Stepwise mutation of a nanobody against a DJ-1/PfpI domain-containing protein

The surface that the nanobody covers on its target, a DJ-1/PfpI domain-containing protein, is mostly helical and rich in alanine and glycine. Such small residues tend to leave the backbone accessible. All structures and binding effects described here are computed, not measured.

Target sequence: MSLAQQKVVVLAYSGYQELDFWYPVLRGREEGATVHVVAAAAGAESILGYPVIPDTDAADLDPASVDVIIAPGVAPWDLPQPSGAQVALVTAVHAAGGRVASVGNGASVVAQAIGAQAERVVSADGTNDLAEFFATLRRGV

Starting nanobody sequence: QVQLQESGGGLVQAGGSLRLSCAVSGIIVSKFNMYWYRQAPGKQRELVAIIVVDDYIYYADSAKGRFTISRDNTKNTVYLQMDNLKPEDTAVYYCNAILGTVDYWGQGTQVTVSS

Structure prediction before any mutation:
Amino acid sequence: MSLAQQKVVVLAYSGYQELDFWYPVLRGREEGATVHVVAAAAGAESILGYPVIPDTDAADLDPASVDVIIAPGVAPWDLPQPSGAQVALVTAVHAAGGRVASVGNGASVVAQAIGAQAERVVSADGTNDLAEFFATLRRGV
Amino acid sequence: QVQLQESGGGLVQAGGSLRLSCAVSGIIVSKFNMYWYRQAPGKQRELVAIIVVDDYIYYADSAKGRFTISRDNTKNTVYLQMDNLKPEDTAVYYCNAILGTVDYWGQGTQVTVSS
């Protein structure tokens, strides 16, 4: 299975790890997925201070239409600080049958939203695993 | 240690109202995300409503405009007010809390809506 014509959501929260965030965004778009970035209305800044502006509010997404939602990691000395809307979106996408994915300590967002032992979860330990992570997303659940 | 106990279910006619309660012990409800799910016979469990620690509230489409989630910190209890009930709302309703990596579920309360 490929990501072509799928809807992918990638969360952004301040401190996001540059590659954990941009790799799935860019690779998904290259494969023909519709990729939405969801952050707080003020946006988010990466570990390096580079801003990203969300293209869609969580409230405007139909969770049943989302095929994959991805929680990237932040700096290893921190933990992600997702907004309530971001957490609720992960829960709602999963409840509607979508897949949930995380990179690095982004796993804490997934655990917060759906628990540690939920079905249809894909995870990568960190940035060095991104190629295999993406290959797993392309193959499906 | 952590226990969730749902109550308030029952039989009600279409158009009626019920208020479900989830009495919680072992945690302070205002410190955690709290969830309502439901499961009808032969169907998958579906999300109904969420109240997040920062007071963000989410409703599934089936619940919007009819259901209200809330919590009462003095009673350590989460509520689901259900108005204008329909036969398709018939299900067992579950309260859920997620604490770090562990999730906790109540035993459920039956809601039956007759036409």

Numbering runs sequentially along each chain and follows no antibody scheme. Initially, the binder's CDR2 loop lies along target Gly84 to Ala92, its Tyr35 and Leu47 meet target Thr91, and its CDR3 reaches target Ile114 to Ala116. Each step mutates the reference, meaning the best binder so far.

Step 1 introduces Ile28Thr in CDR1, where the isoleucine has no stable contact with the target. The mutation helps predicted binding and is carried forward. The threonine has no stable contact either, and binder Thr101 stops packing against target Ala116. The contacts do not explain the gain.

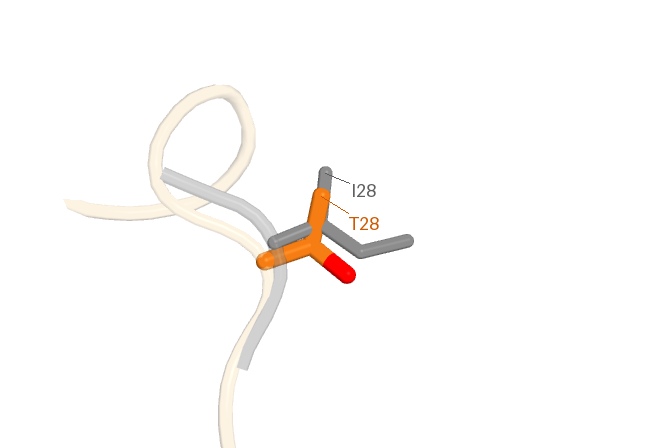
Ile28Thr is shown with the old side chain gray and the new one orange; target residues, blue in other close-ups, are too distant to appear. Each close-up shows one of several predicted models, with close polar atoms joined by dashes; the text counts only contacts that most of the models share.

Step 2, Ile98Phe, enlarges a CDR3 residue that rests on target Ile114 and Gly115. It weakens modelled binding and is set aside. The ring additionally reaches target Ala113, while binder Thr101 loses its backbone hydrogen bond to target Ala116. The extra bulk may disturb how the loop sits.

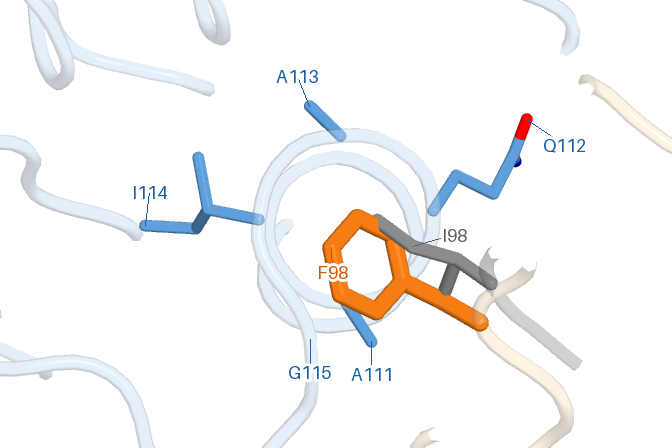
Ile98Phe is shown beside target Ala111 through Gly115.

Step 3 is Ile50Val+Tyr56Phe in CDR2, where Ile50 contacts target Ala88 and Thr91, and Tyr56 covers target Gly84, Ala85 and Ala88. When the pair enters the reference, predicted binding declines sharply. No reliable bound arrangement emerges. The lost methylene, the lost hydroxyl or both could be responsible.

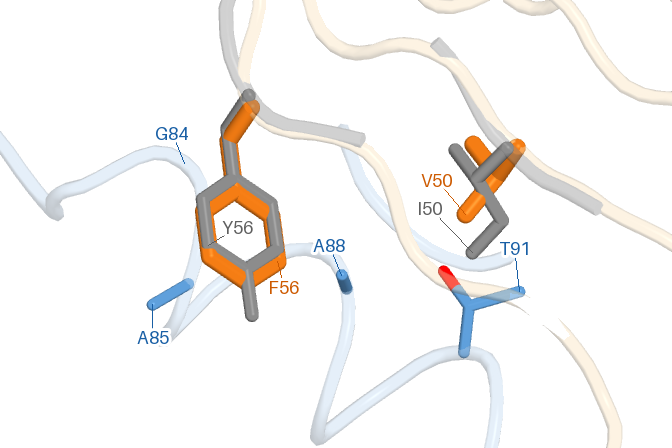
Ile50Val+Tyr56Phe is shown with target Gly84, Ala85, Ala88 and Thr91.

Step 4, Asn33Phe+Tyr56Lys, replaces an asparagine that hydrogen-bonds to the backbone of target Gln112 and the tyrosine lying over target Gly84, Ala85 and Ala88. This binder is predicted to underperform the reference by a wide margin. Its placement is uncertain. Removing a backbone partner and putting a charge against alanines are both plausible costs.

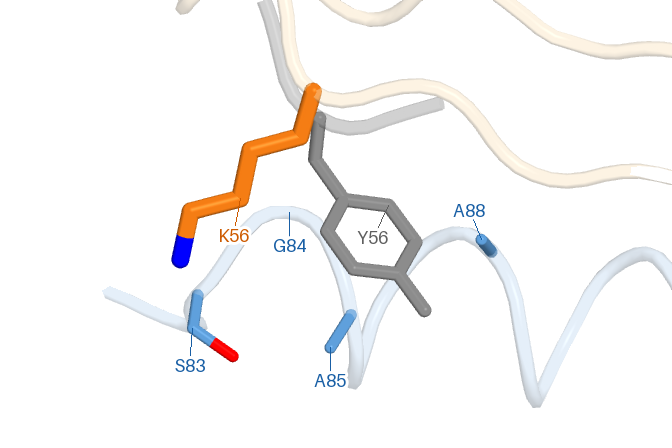
Tyr56Lys is overlaid on the earlier pose, near target Ser83, Gly84, Ala85 and Ala88.

Step 5, Asp103Phe, changes a CDR3 residue that only grazes target Ile114 through Gln117. Computed binding moves steeply downward. The ring settles on target Ile114 and Gly115, but the binder shifts. Its Tyr35 and Asp54 lose their hydrogen bonds to the backbone of target Gln112 and Gly84, respectively, while its Asn33 gains one to Gly84. The new packing apparently cannot make up for losing the aspartate.

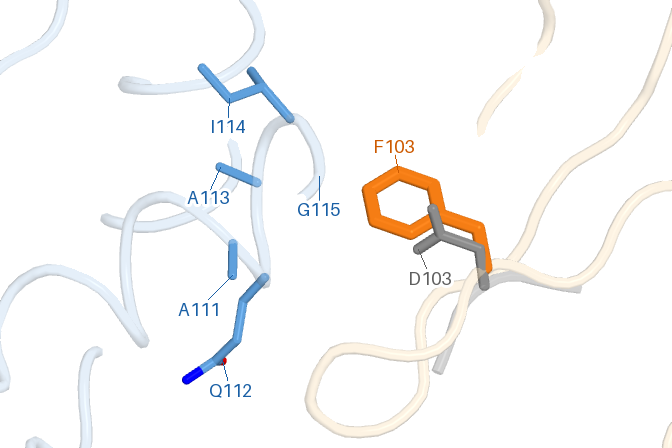
Asp103Phe is shown near target Ala111 through Gly115, with the earlier binder overlaid on the new pose.

Step 6 is Ile50Phe+Asp103Ser, altering the isoleucine on target Ala88 and Thr91 and the same peripheral aspartate. The pair greatly hurts predicted binding. The complex cannot be modelled with confidence. A phenyl ring may be too large to fit against the helix, although removal of the aspartate could also account for the drop.

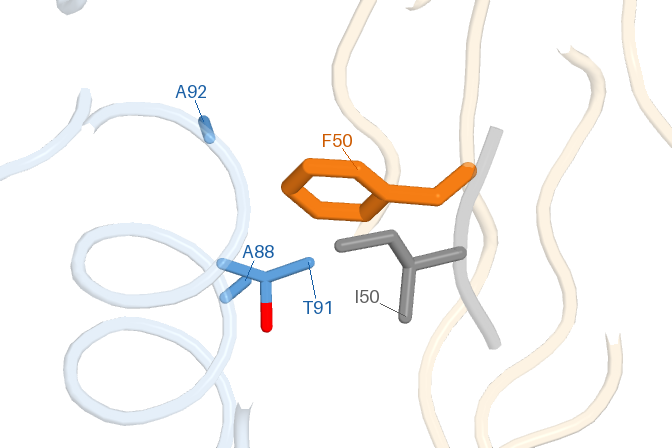
Ile50Phe is shown with target Ala88, Thr91 and Ala92.

Step 7 makes Asn33Leu alone, at the CDR1 residue bonded to the backbone of target Gln112. It severely weakens modelled binding, and no well-defined pose remains. Leucine is close to asparagine in size but its side chain cannot form hydrogen bonds, which suggests that this position needs a polar group.

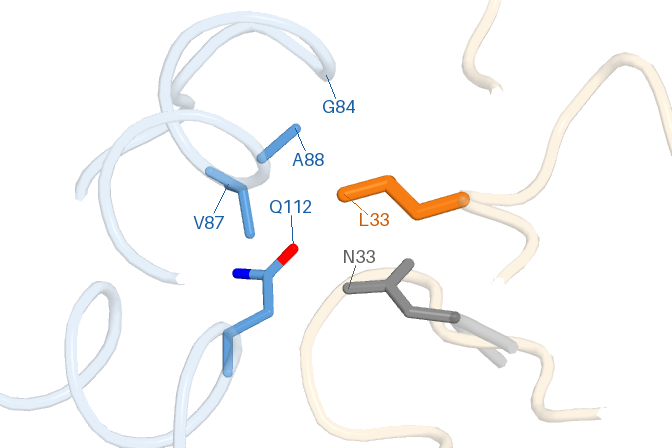
Asn33Leu is shown with target Gly84, Val87, Ala88 and Gln112.

Step 8, Tyr58Phe, removes the hydroxyl from a CDR2 ring touching target Pro63, Ala88 and Ala92. With this mutation, predicted binding holds steady, and the reference keeps its tyrosine. Phenylalanine still meets Pro63 and Ala92, so the hydroxyl seems dispensable on this nonpolar patch. The backbone bond between binder Thr101 and target Ala116 disappears without evident cost, so its loss alone probably does not explain step 2.

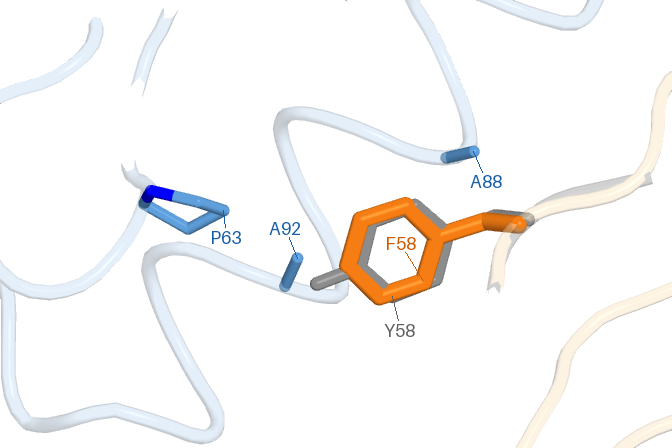
Tyr58Phe is shown with target Pro63, Ala88 and Ala92.

Step 9, Asp103Leu, again replaces the aspartate that brushes target Ile114 through Gln117. The variant is expected to fall far short of the reference. Leucine lies against target Gly115, a contact that does not explain the decline. All three replacements of Asp103 accompany large losses, so its charge or its influence on CDR3 shape may matter.

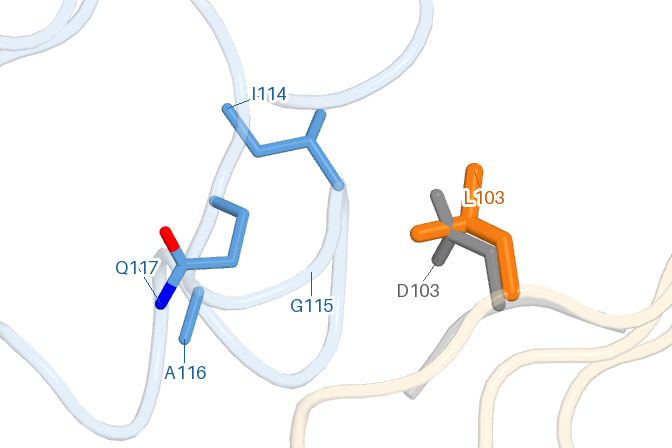
Asp103Leu is shown beside target Ile114 through Gln117.

Step 10 is Gly100Tyr+Thr101Ser in CDR3. The glycine lightly touches target Ala111 and Gly115, and the threonine shares a backbone hydrogen bond with target Ala116. The direction of predicted binding is downward. The tyrosine finds no lasting contact, and the serine only skims target Ala111, Gly115 and Ala116. The loop may sit more loosely, through either mutation.

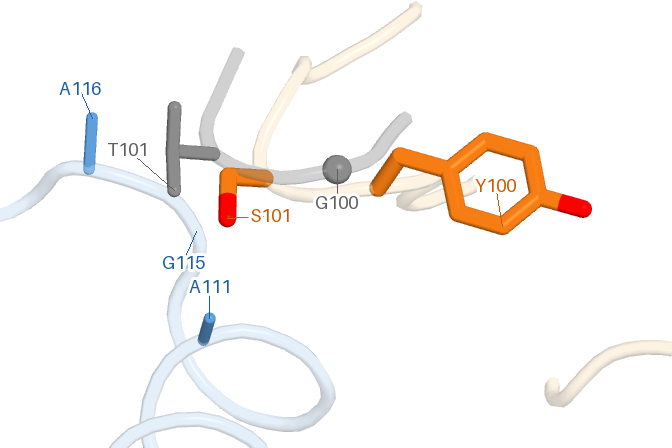
Gly100Tyr+Thr101Ser is shown with target Ala111, Gly115 and Ala116.

Step 11, Val52Ala+Gly100Leu, changes a CDR2 valine resting on target Gly84 and the glycine near target Ala111 and Gly115. The pair greatly helps predicted binding, and this variant becomes the reference. The alanine still touches Gly84, while the leucine has no stable target contact. Binder Asn33 now hydrogen-bonds to the Gly84 backbone, and binder Asp54 adds packing on Gly84 and a bond to the backbone of target Ala85. In exchange, binder Tyr35 loses its bond to target Gln112, and binder Leu47 leaves target Thr91 and Ala92. A smaller residue at 52 may let its polar neighbours approach the start of the helix, but an effect of Leu100 on CDR3 cannot be excluded.

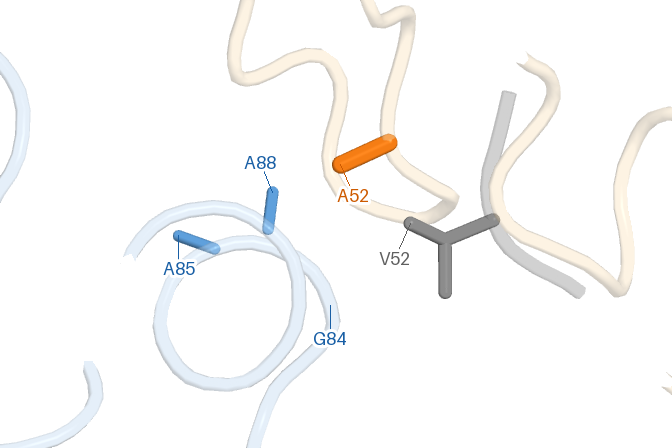
Val52Ala is shown with target Gly84, Ala85 and Ala88.

Step 12 is Tyr56Trp+Thr101Val. In the new reference, the tyrosine spans target Ala58, Ala59, Ala85 and Ala88, and the threonine contacts target Ala111. The pair strongly weakens computed binding. Tryptophan gains target Pro63 and Leu89 but leaves Ala58, and valine holds no contact. Binder Asp54 also loses its bond to target Gly84, and binder Ile98 parts from target Ile114. The larger ring may displace its neighbours, though its effect is not isolated.

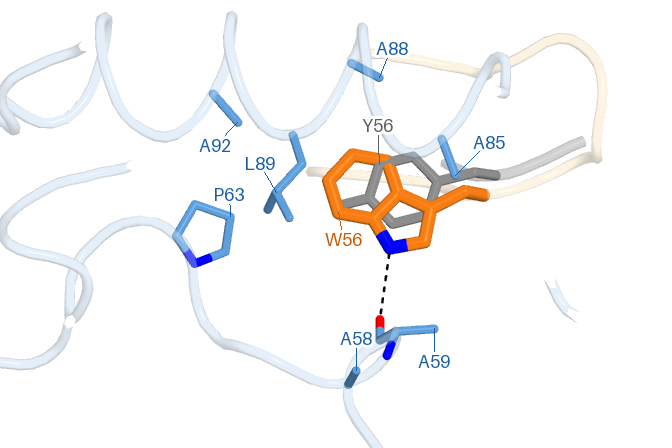
Tyr56Trp is shown among target residues including Ala59, Pro63, Ala85, Ala88 and Leu89.

Step 13, Phe32Tyr+Leu99Lys, alters CDR1 and CDR3 residues that have no persistent target contact. When both are introduced, predicted binding declines. Neither new side chain engages the target, yet the contact changes of step 11 are reversed, including the new bonds from binder Asn33 and Asp54. Residues outside the interface may thus influence how the loops meet it.

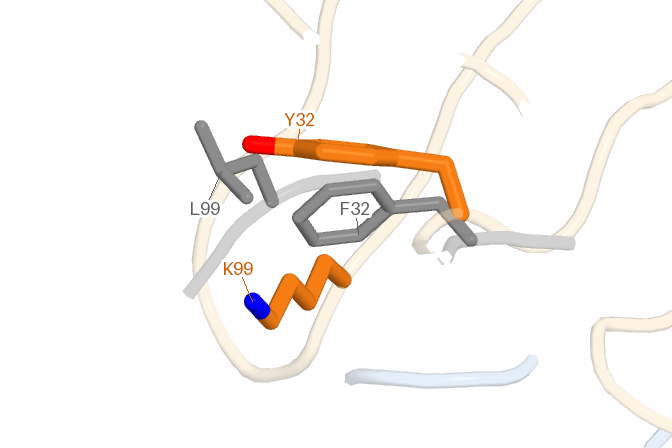
Phe32Tyr+Leu99Lys is shown with the earlier binder overlaid on the new pose and no target residue near enough to draw.

Step 14, Thr101Tyr, enlarges the residue lying against target Ala111. The binder is predicted to perform like the reference, and the mutation is not retained. Tyrosine keeps Ala111 and adds target Ala116. This edge of the interface appears to have room for a ring without rewarding it.

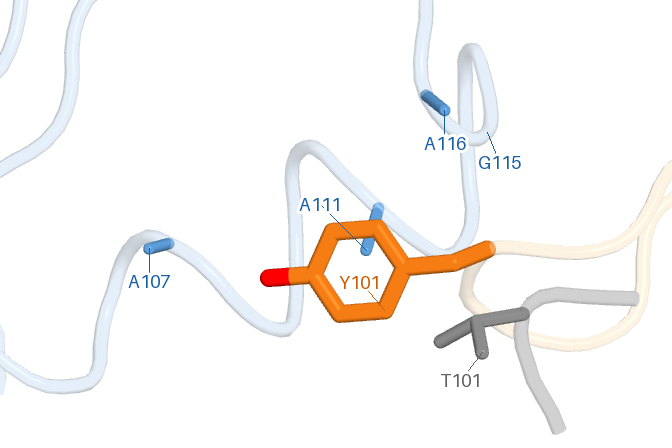
Thr101Tyr is shown with target Ala107, Ala111, Gly115 and Ala116.

Step 15, Asp54Leu, replaces the CDR2 aspartate that sits against target Gly84 and Ala85 and hydrogen-bonds to the backbone of both. Expected binding turns sharply downward, and the binder has no dependable placement. Backbone amides at the start of a helix commonly welcome a carboxylate, and leucine would probably leave them without a partner.

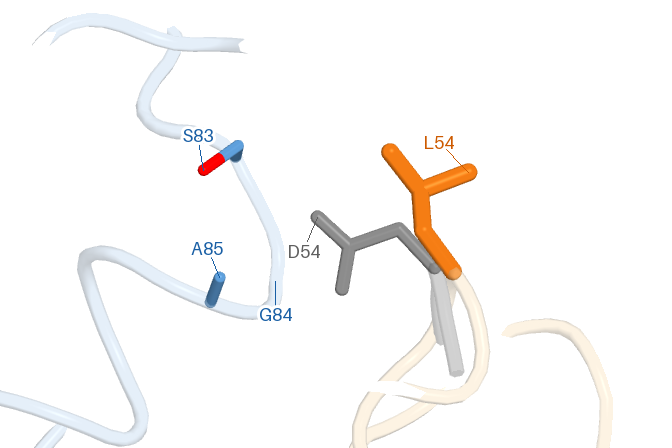
Asp54Leu is overlaid on the earlier pose, beside target Ser83, Gly84 and Ala85.

Step 16, Ile50Val+Tyr58Val, shrinks the isoleucine on target Ala88 and Thr91 and the tyrosine on target Pro63 and Ala92. It hurts predicted binding severely. Val58 keeps both partners, but Val50 no longer reaches Thr91. Binder Tyr56 gains a bond to the backbone of target Ala58, while binder Asp54 loses its bond to target Gly84 and binder Ile98 leaves target Ile114. Together, the shorter side chains may underfill the interface.

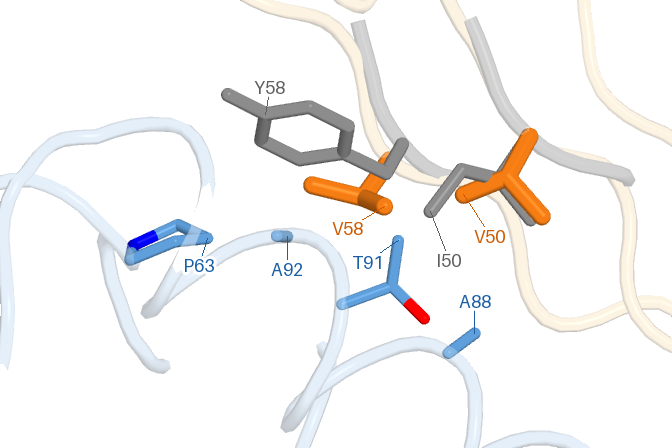
Ile50Val+Tyr58Val is shown with target Pro63, Ala88, Thr91 and Ala92.

Step 17, Ile50Phe+Tyr58Phe, changes the same two residues, which together cover target Pro63, Ala88, Thr91 and Ala92. The pair greatly weakens modelled binding and yields no trustworthy pose. Since Tyr58Phe alone is neutral in step 8, albeit on an earlier reference, crowding by Phe50 is the likelier cause.

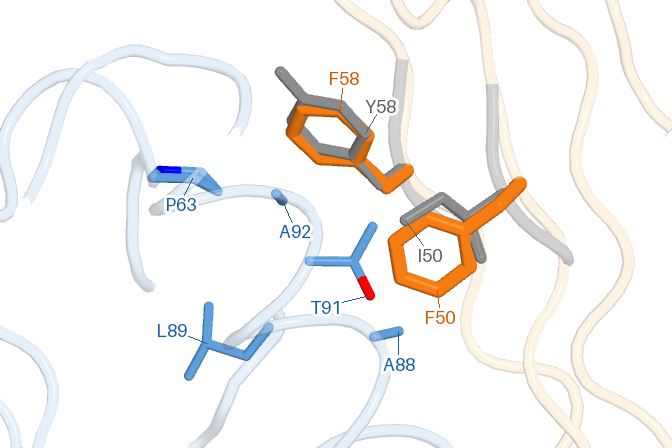
Ile50Phe+Tyr58Phe is overlaid on the earlier pose, with target Pro63, Ala88, Leu89, Thr91 and Ala92.

Step 18 is Tyr35Phe+Ile98Val, where the tyrosine contacts target Thr91 and the isoleucine contacts target Gln112 and Ile114. The variant is predicted to trail the reference by a large margin. Phenylalanine makes only glancing contacts, and valine keeps just Gln112. The binder shifts, and its Asn33 and Asp54 lose their bonds to target Gly84 and Ala85, respectively, although some packing is gained elsewhere. Trimming one side of the interface may unsettle the other, with neither mutation separately implicated.

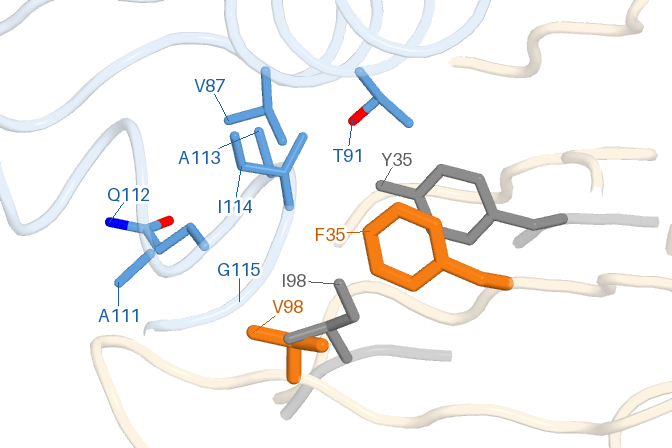
Tyr35Phe+Ile98Val is shown with target Val87, Thr91 and Ala111 through Gly115.

The best design overall is that of step 11, carrying Ile28Thr+Val52Ala+Gly100Leu. Its predicted binding is far better than that of the starting nanobody, and its interface is modelled with confidence.

Final sequence: QVQLQESGGGLVQAGGSLRLSCAVSGITVSKFNMYWYRQAPGKQRELVAIIAVDDYIYYADSAKGRFTISRDNTKNTVYLQMDNLKPEDTAVYYCNAILLTVDYWGQGTQVTVSS

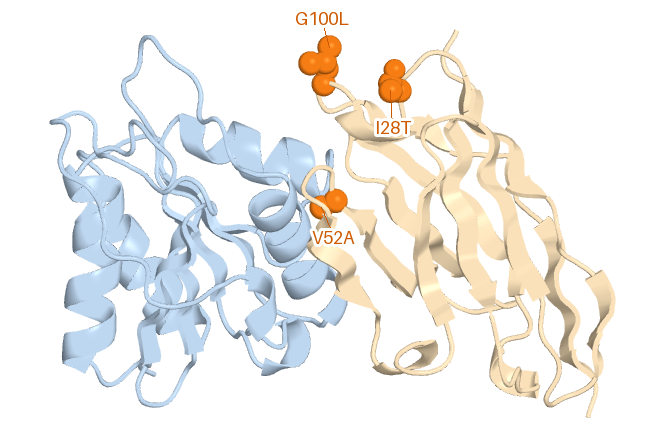
The final complex is shown with the target pale blue, the binder pale orange and the side chains from Ile28Thr+Val52Ala+Gly100Leu as orange spheres.

The predictions favor a binder that offers polar partners to the target backbone at Gly84 and Ala85, here Asn33 and Asp54, with a small Ala52 beside them, tested only together with Leu100. Around these they favor closely fitted packing: binder Ile50 on target Ala88 and Thr91, Tyr56 across the target's alanines, and tyrosine or phenylalanine at 58 on target Pro63 and Ala92. They also favor keeping binder Tyr35 against target Thr91, Ile98 against target Gln112 and Ile114, and Asp103 despite its sparse contacts. Binder position 101 accepts threonine or tyrosine, and threonine is preferred to isoleucine at 28. The predictions argue against hydrophobic replacements at binder positions 33, 54 and 103, phenylalanine at 98 and, on the evidence of paired mutations, any resizing of Ile50 or replacement of Tyr56. On this surface, a larger side chain that reaches more residues does not by itself improve predicted binding.